The starting design is a nanobody modelled against a polymerase nucleotidyl transferase domain-containing protein from Bacteroidota, gripping one of its helices with framework and CDR residues.

Target: MLDREQILNYLSANKAYFTSKYYVDKIGITGSFSRGDYTKNSDIDIVVFFNKEAKNNRIFRLYINLQEELEKHFHRNIDIIVNGKVLPAFQDKVLKETQYV

Starting nanobody: EVQLQESGGGLVQAGGSLRLSCAASGRTSGIDYSGWFRQAPGKEREFVAEIQLEIGSTYYADSVKGRFTISRDNAKNTVYLQMNSLKPEDTAVYYCAALRLDFKASRYWGQGTQVTVSS

Structure prediction before any mutation:
């Protein structure tokens, strides 16, 4: 069964690749895999901060391609949370639960 | 829920032009981006063009820059891809996509429309 450590190790090992290909500044996990209450059918919740070079007409391509690549690798539904799109009421929870690599 | 329907594909000779349309229906408010990808037989799907719907900013793959133009009509919930100076290498199934960036981003895909450019 896929576990938290497998996800974190993959993200950590490929951090430079994500930075180069997808303009990722920070990447981490949140949700059930970060809390440890995941099941075999849990979605993987990924938090992504794209760097400044990704702004202005690049988020669409980068988001779609990154999500598809992660889904192909993990064989799981991937939910991506992009910085600045978290409602204020949930921002503290997401930040506190997120484990960055 | 959002449904995307492409149209305007077909057969055209090299040097010719086509205009693709992507009509969105359903819960279309709050879509942030729309754009086009394409996939040729035996190849990976590749990015073609995108538009940010609120402000109209656009971005293109290098292979189509100067030949293709993406535009939108927000009143009709429709995005267009004007394809000029077509080459046989542009032959592919063209897919419309849309992205809503809410708490968890939602992506939507059309079923695709075939574009064939003969020499």
């Amino acid at each position: 069964m896929l576990d938290r450590e497998q996800i974190l190790n993959y993200l950590s090992a490929n951090k430079a690749y994500f930075t180069s290909k997808y303009y990722v500044d920070k990447i981490g996990i949140t949700g059930s895999f970060s809390r440890g209450d995941y099941t075999k059918n849990s979605d993987i919740d990924i938090v992504v901060f794209f760097n400044k070079e990704a702004k202005n007409n690049r988020i669409f391509r980068l988001y779609i391609n990154l999500q598809e690549e992660l889904e192909k690798h993990f064989h799981r539904n991937i939910d991506i949370i992009v910085n600045g799109k978290v409602l204020p009421a949930f921002q503290d929870k997401v930040l506190k639960e997120t484990q960055y690599v | 829920e959002v449904q995307l329907q492409e149209s305007g594909g077909g057969l055209v000779q090299a040097g010719g032009s086509l205009r693709l349309s992507c009509a969105a229906s359903g819960r279309t408010s709050g879509i942030d981006y729309s754009g086009w990808f394409r996939q040729a037989p035996g190849k990976e799907r590749e990015f073609v063009a995108e538009i940010q719907l609120e402000i109209g900013s656009t971005y293109y793959a290098d292979s189509v820059k100067g030949r293709f133009t993406i535009s939108r009509d927000n009143a009709k919930n429709t995005v267009y891809l004007q394809m000029n100076s077509l080459k046989p290498e542009d032959t592919a199934v063209y897919y419309c996509a849309a992205l809503r960036l809410d708490f968890k981003a939602s992506r939507y895909w059309g079923q695709g429309t075939q574009v064939t450019v003969s020499s």

Numbering is sequential along each chain, not an antibody scheme. Every structure and outcome here is computed, and none has been checked experimentally.

The binder's Y33, F37, F47, E50, A97 and L99 surround target F60, while binder R45, K104 and R107 pair with acidic target residues. Each mutant is compared with the parent sequence, meaning the best design so far.

Y59S replaces a CDR2 tyrosine lying against target R58 and R61. It is a keeper, predicted to bind better, and joins the parent sequence. The serine hydrogen-bonds to target R61 and the backbone of N57, and binder E50 gains a salt bridge to R61, although binder K104 loses its bridge to target D79. A small hydroxyl side chain probably leaves room for this polar network.

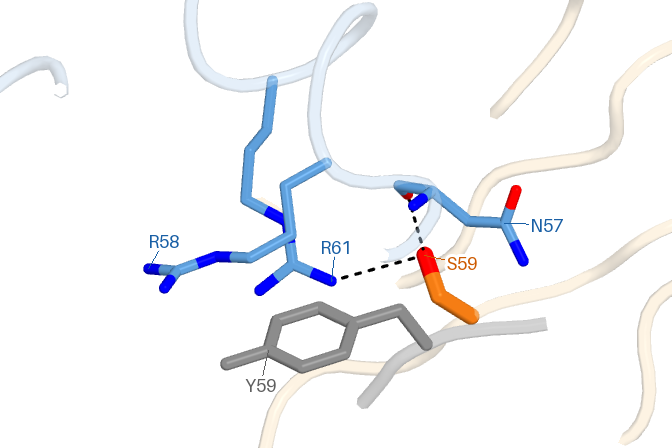
Y59S beside target N57, R58 and R61, with the old side chain gray, the new one orange and target residues blue. Only one of the repeated predictions is pictured each time, with dashes for its possible hydrogen bonds; the text follows the consensus of the predictions, so the two can differ.

D102W changes a CDR3 aspartate that only grazes target K85. The predicted verdict is neutral, so the parent sequence stays. Tryptophan rests against target K85 and V86, but the added contact brings no apparent benefit.

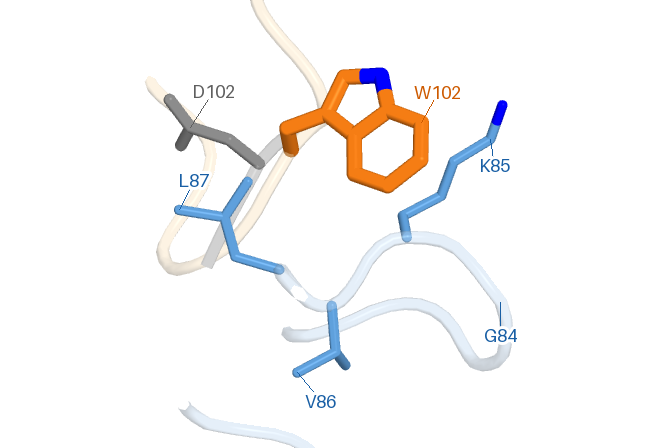
D102W with target G84, K85, V86 and L87.

S34G and L99Y come together. The serine just brushes target F60, while the leucine sits against F60 and Y63. Predicted affinity falls sharply, and the mutant has no reliable docked structure. Tyrosine might crowd the F60 site, or glycine might loosen the binder's fold, but the pair cannot tell us which edit is responsible.

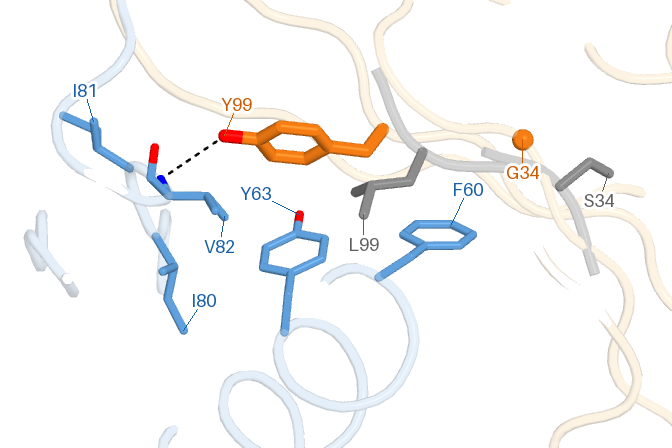
S34G and L99Y with target F60, Y63, I80, I81 and V82.

S59N alters the serine bonded to target N57 and R61. The modelled hold is looser. Asparagine keeps the bond to the N57 backbone but not the one to R61, and binder E50 loses its salt bridge there. Polarity alone seems insufficient without serine's compact size.

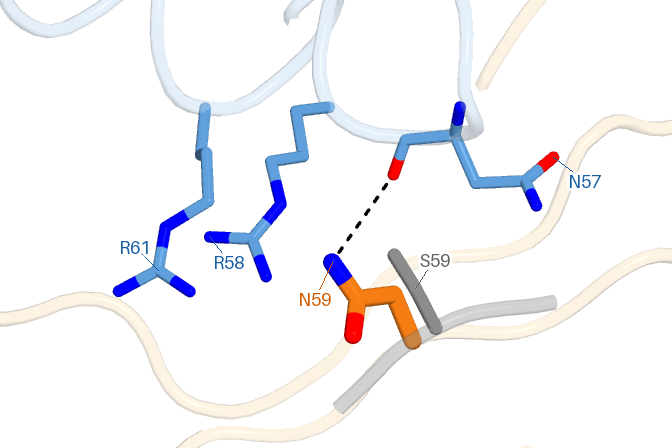
S59N with target N57, R58 and R61.

The next mutant combines S59N, at that same serine, with F103Y, at a phenylalanine touching target V86, L87, F90 and V94. The prediction is unfavorable. Tyrosine retains only F90 and V94, and both of those links to target R61 vanish again. Since S59N hurts alone, we can only say that tyrosine fails to rescue it.

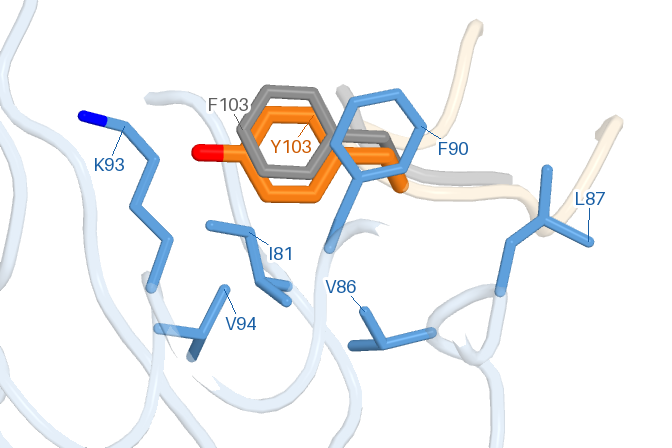
F103Y with target I81, V86, L87, F90, K93 and V94.

F103H changes that phenylalanine and its broad greasy contact alone. Predicted binding is unaffected, and the edit is not retained. Histidine keeps only target F90, suggesting that the wider hydrophobic contact contributes little.

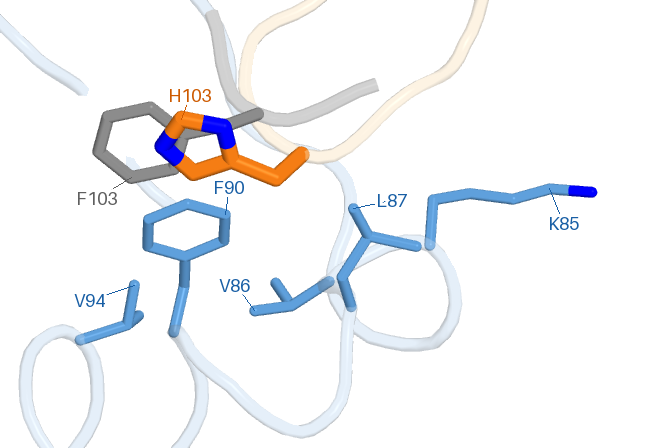
F103H with target K85, V86, L87, F90 and V94.

Y33L swaps the CDR1 tyrosine resting against target I59 and F60. This one is dropped, predicted to bind far worse. Leucine reaches F60 but not I59, and binder L101 loses touch with target K85. A broad aromatic ring likely fills this site in a way leucine cannot.

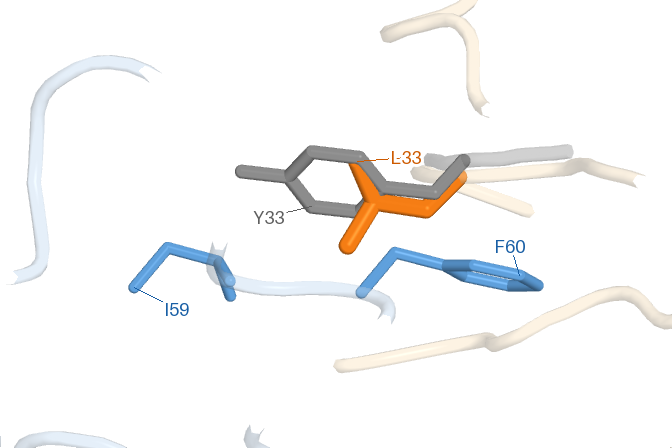
Y33L with target I59 and F60.

A105G removes a CDR3 methyl group that contacts target Y63. The computed verdict is stabilizing, and the edit enters the parent sequence. Glycine only skims target Y63, D79 and I80, but binder D102 gains a backbone-to-backbone hydrogen bond with target L87. The smaller, more flexible residue may let the loop settle differently.

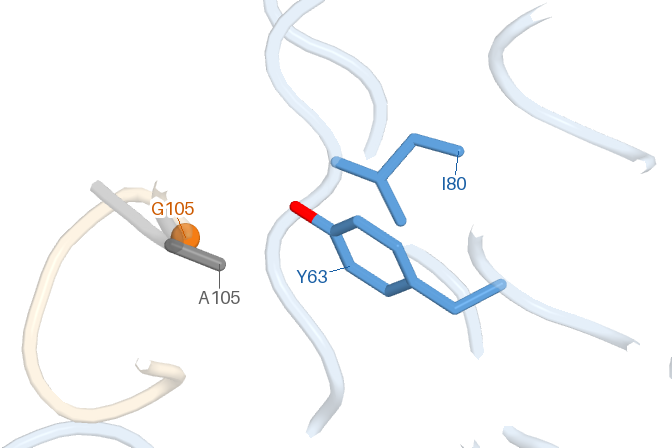
A105G with target Y63 and I80.

S34D puts a charge at the serine on the fringe of target F60. Predicted affinity falls. Aspartate makes equally little contact, and binder F47 comes away from F60. A carboxylate is plausibly unwelcome beside this hydrophobic cluster.

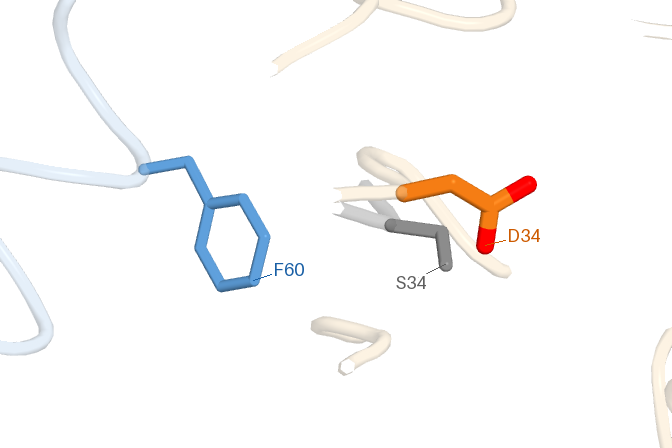
S34D with target F60.

Q52N and D102Y change a glutamine that grazes target N56 and the aspartate whose backbone bonds to target L87. The modelled hold is neither firmer nor looser, so neither is kept. Asparagine finds no lasting partner, while tyrosine lies against target K85 and L87 without that backbone bond. Binder F103 and G105 gain backbone hydrogen bonds, so gains and losses may cancel.

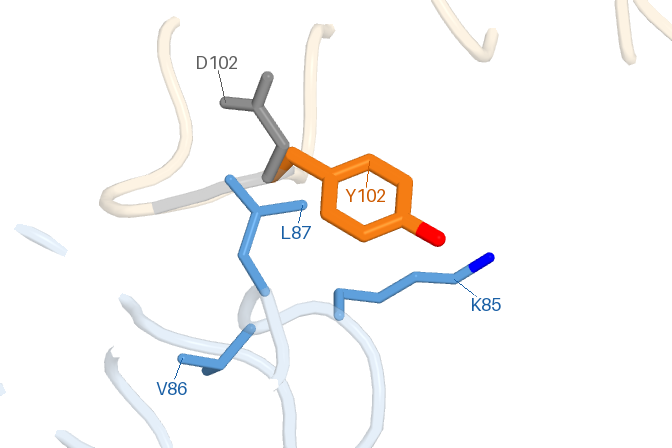
D102Y with target K85, V86 and L87.

Y33I replaces the tyrosine that contacts target I59 and F60 and, in this parent sequence, hydrogen-bonds to the backbone of N56. The prediction is strongly unfavorable, and no trustworthy pose emerges. Together with Y33L, this suggests that hydrophobicity cannot substitute for tyrosine's ring, reach or hydroxyl.

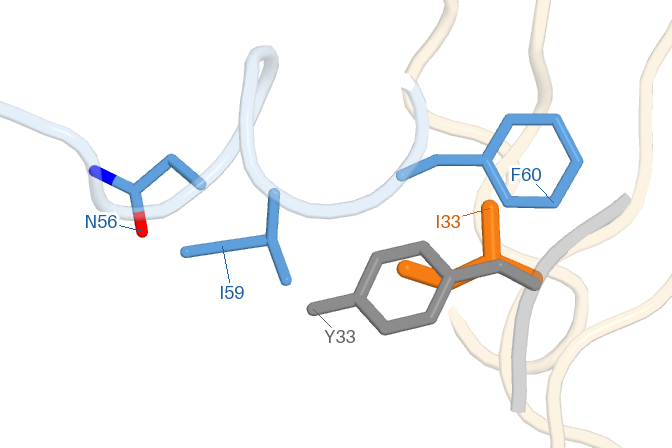
Y33I with target N56, I59 and F60.

D102L and F103N alter neighbors in CDR3: the aspartate bonded to target L87, and the phenylalanine now touching only target F90. Predicted binding improves, and both edits are carried forward. Leucine leans on L87. Asparagine keeps the F90 contact, bonds backbone-to-backbone with target K85 and also hydrogen-bonds to the L87 backbone, while binder L101 reaches target I59. The pair may suit a loop offering both greasy side chains and exposed backbone, though neither edit can claim the credit alone.

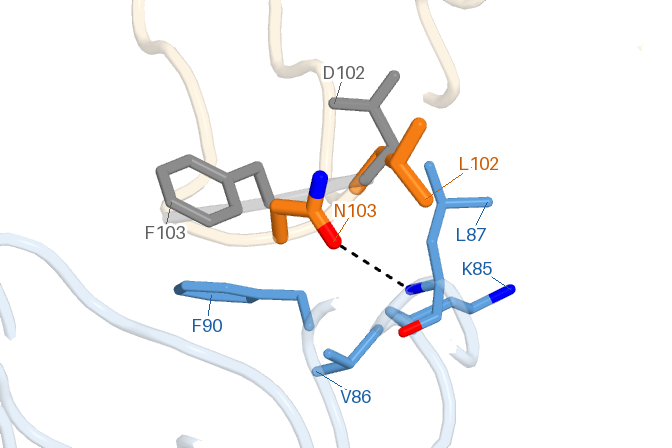
D102L and F103N with target K85, V86, L87 and F90.

Q52T changes the glutamine, which now brushes target N57. There is no predicted gain or loss, and the parent sequence stands. Threonine contacts N57 and binder Y33 hydrogen-bonds to target N56, but binder L101 leaves target I59, perhaps an even trade.

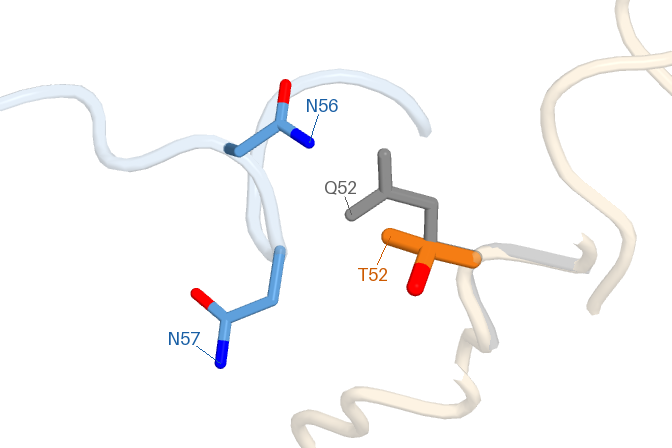
Q52T with target N56 and N57.

I31L edits a CDR1 residue with no persistent target contact. The computed effect is neutral, and it is set aside. Leucine also stays clear of the target, which likely explains the indifference.

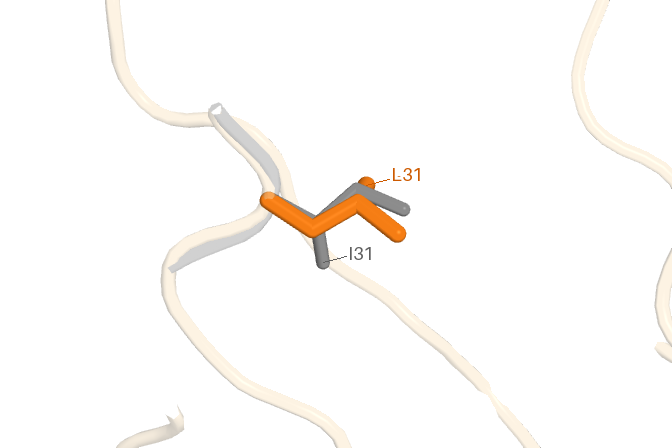
I31L, with no target residue near enough to draw.

S34M lengthens the serine at the edge of target F60. Predicted affinity stays level, so serine remains. Methionine hardly meets F60 either, and a new salt bridge from binder E44 to target K72 brings no evident gain. Aspartate's problem here was probably charge rather than size.

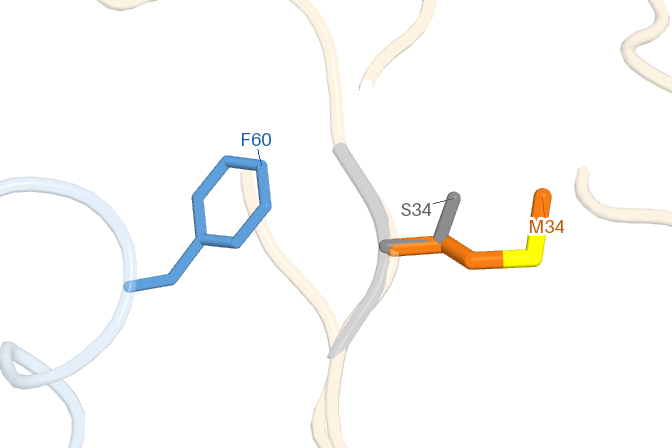
S34M with target F60.

L102D and N103Y replace the leucine against target L87 and the asparagine bonded to the K85 and L87 backbones. The modelled hold is looser, and the mutant is discarded. Aspartate regains its backbone bond to L87, but tyrosine only touches target F90, and binder L101 loses target I59. Losing asparagine's hydrogen bonds is a plausible cause, though again two edits share the result.

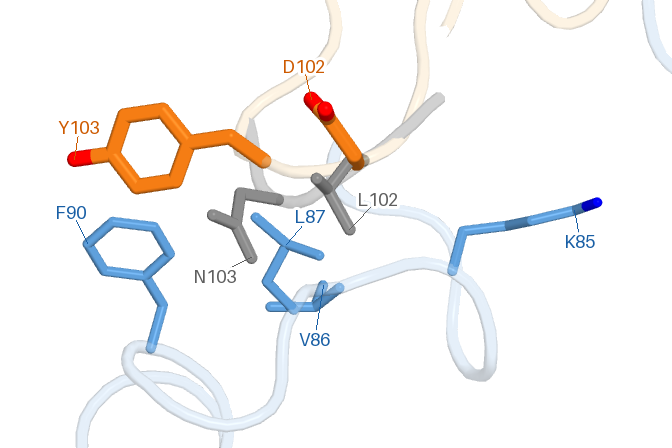
L102D and N103Y with target K85, V86, L87 and F90.

The best design overall carries Y59S, D102L, F103N and A105G. It is predicted to bind far better than the start, with a confidently modelled interface.

Final nanobody: EVQLQESGGGLVQAGGSLRLSCAASGRTSGIDYSGWFRQAPGKEREFVAEIQLEIGSTSYADSVKGRFTISRDNAKNTVYLQMNSLKPEDTAVYYCAALRLLNKGSRYWGQGTQVTVSS

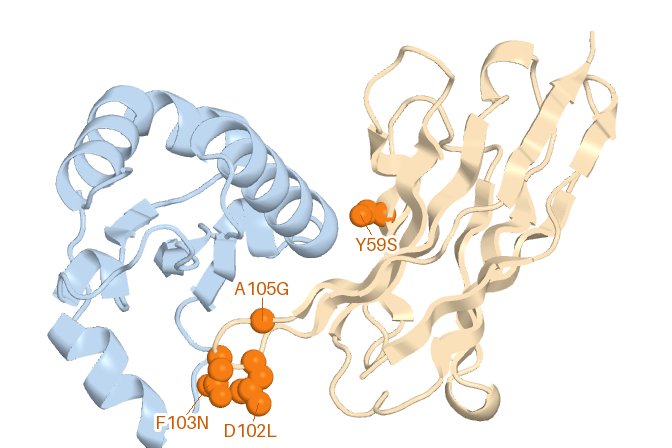
The final complex, with the target pale blue, the binder pale orange and side chains that differ from the start as orange spheres.

The predictions favor a largely hydrophobic grip on the target helix bearing F60, Y63 and I64. Binder Y33 is the clearest requirement, supported by F37, F47, L99 and W109, though those four are never changed in isolation. Binder R45, K104 and R107 supply positive charges for target E68, D45 and E71 respectively, also untested.

Near target N57 and R61, the models prefer a small serine at binder position 59, alongside the acidic E50. In CDR3 they favor glycine at 105, and leucine at 102 paired with an asparagine at 103 that can bond to the backbone of the target's K85–L87 loop. They argue against leucine or isoleucine at binder position 33, aspartate at 34, tyrosine or asparagine at 59, and the S34G/L99Y and L102D/N103Y pairs. The substitutions tried at 31 and 52, and aromatic bulk at 102, offer no predicted advantage.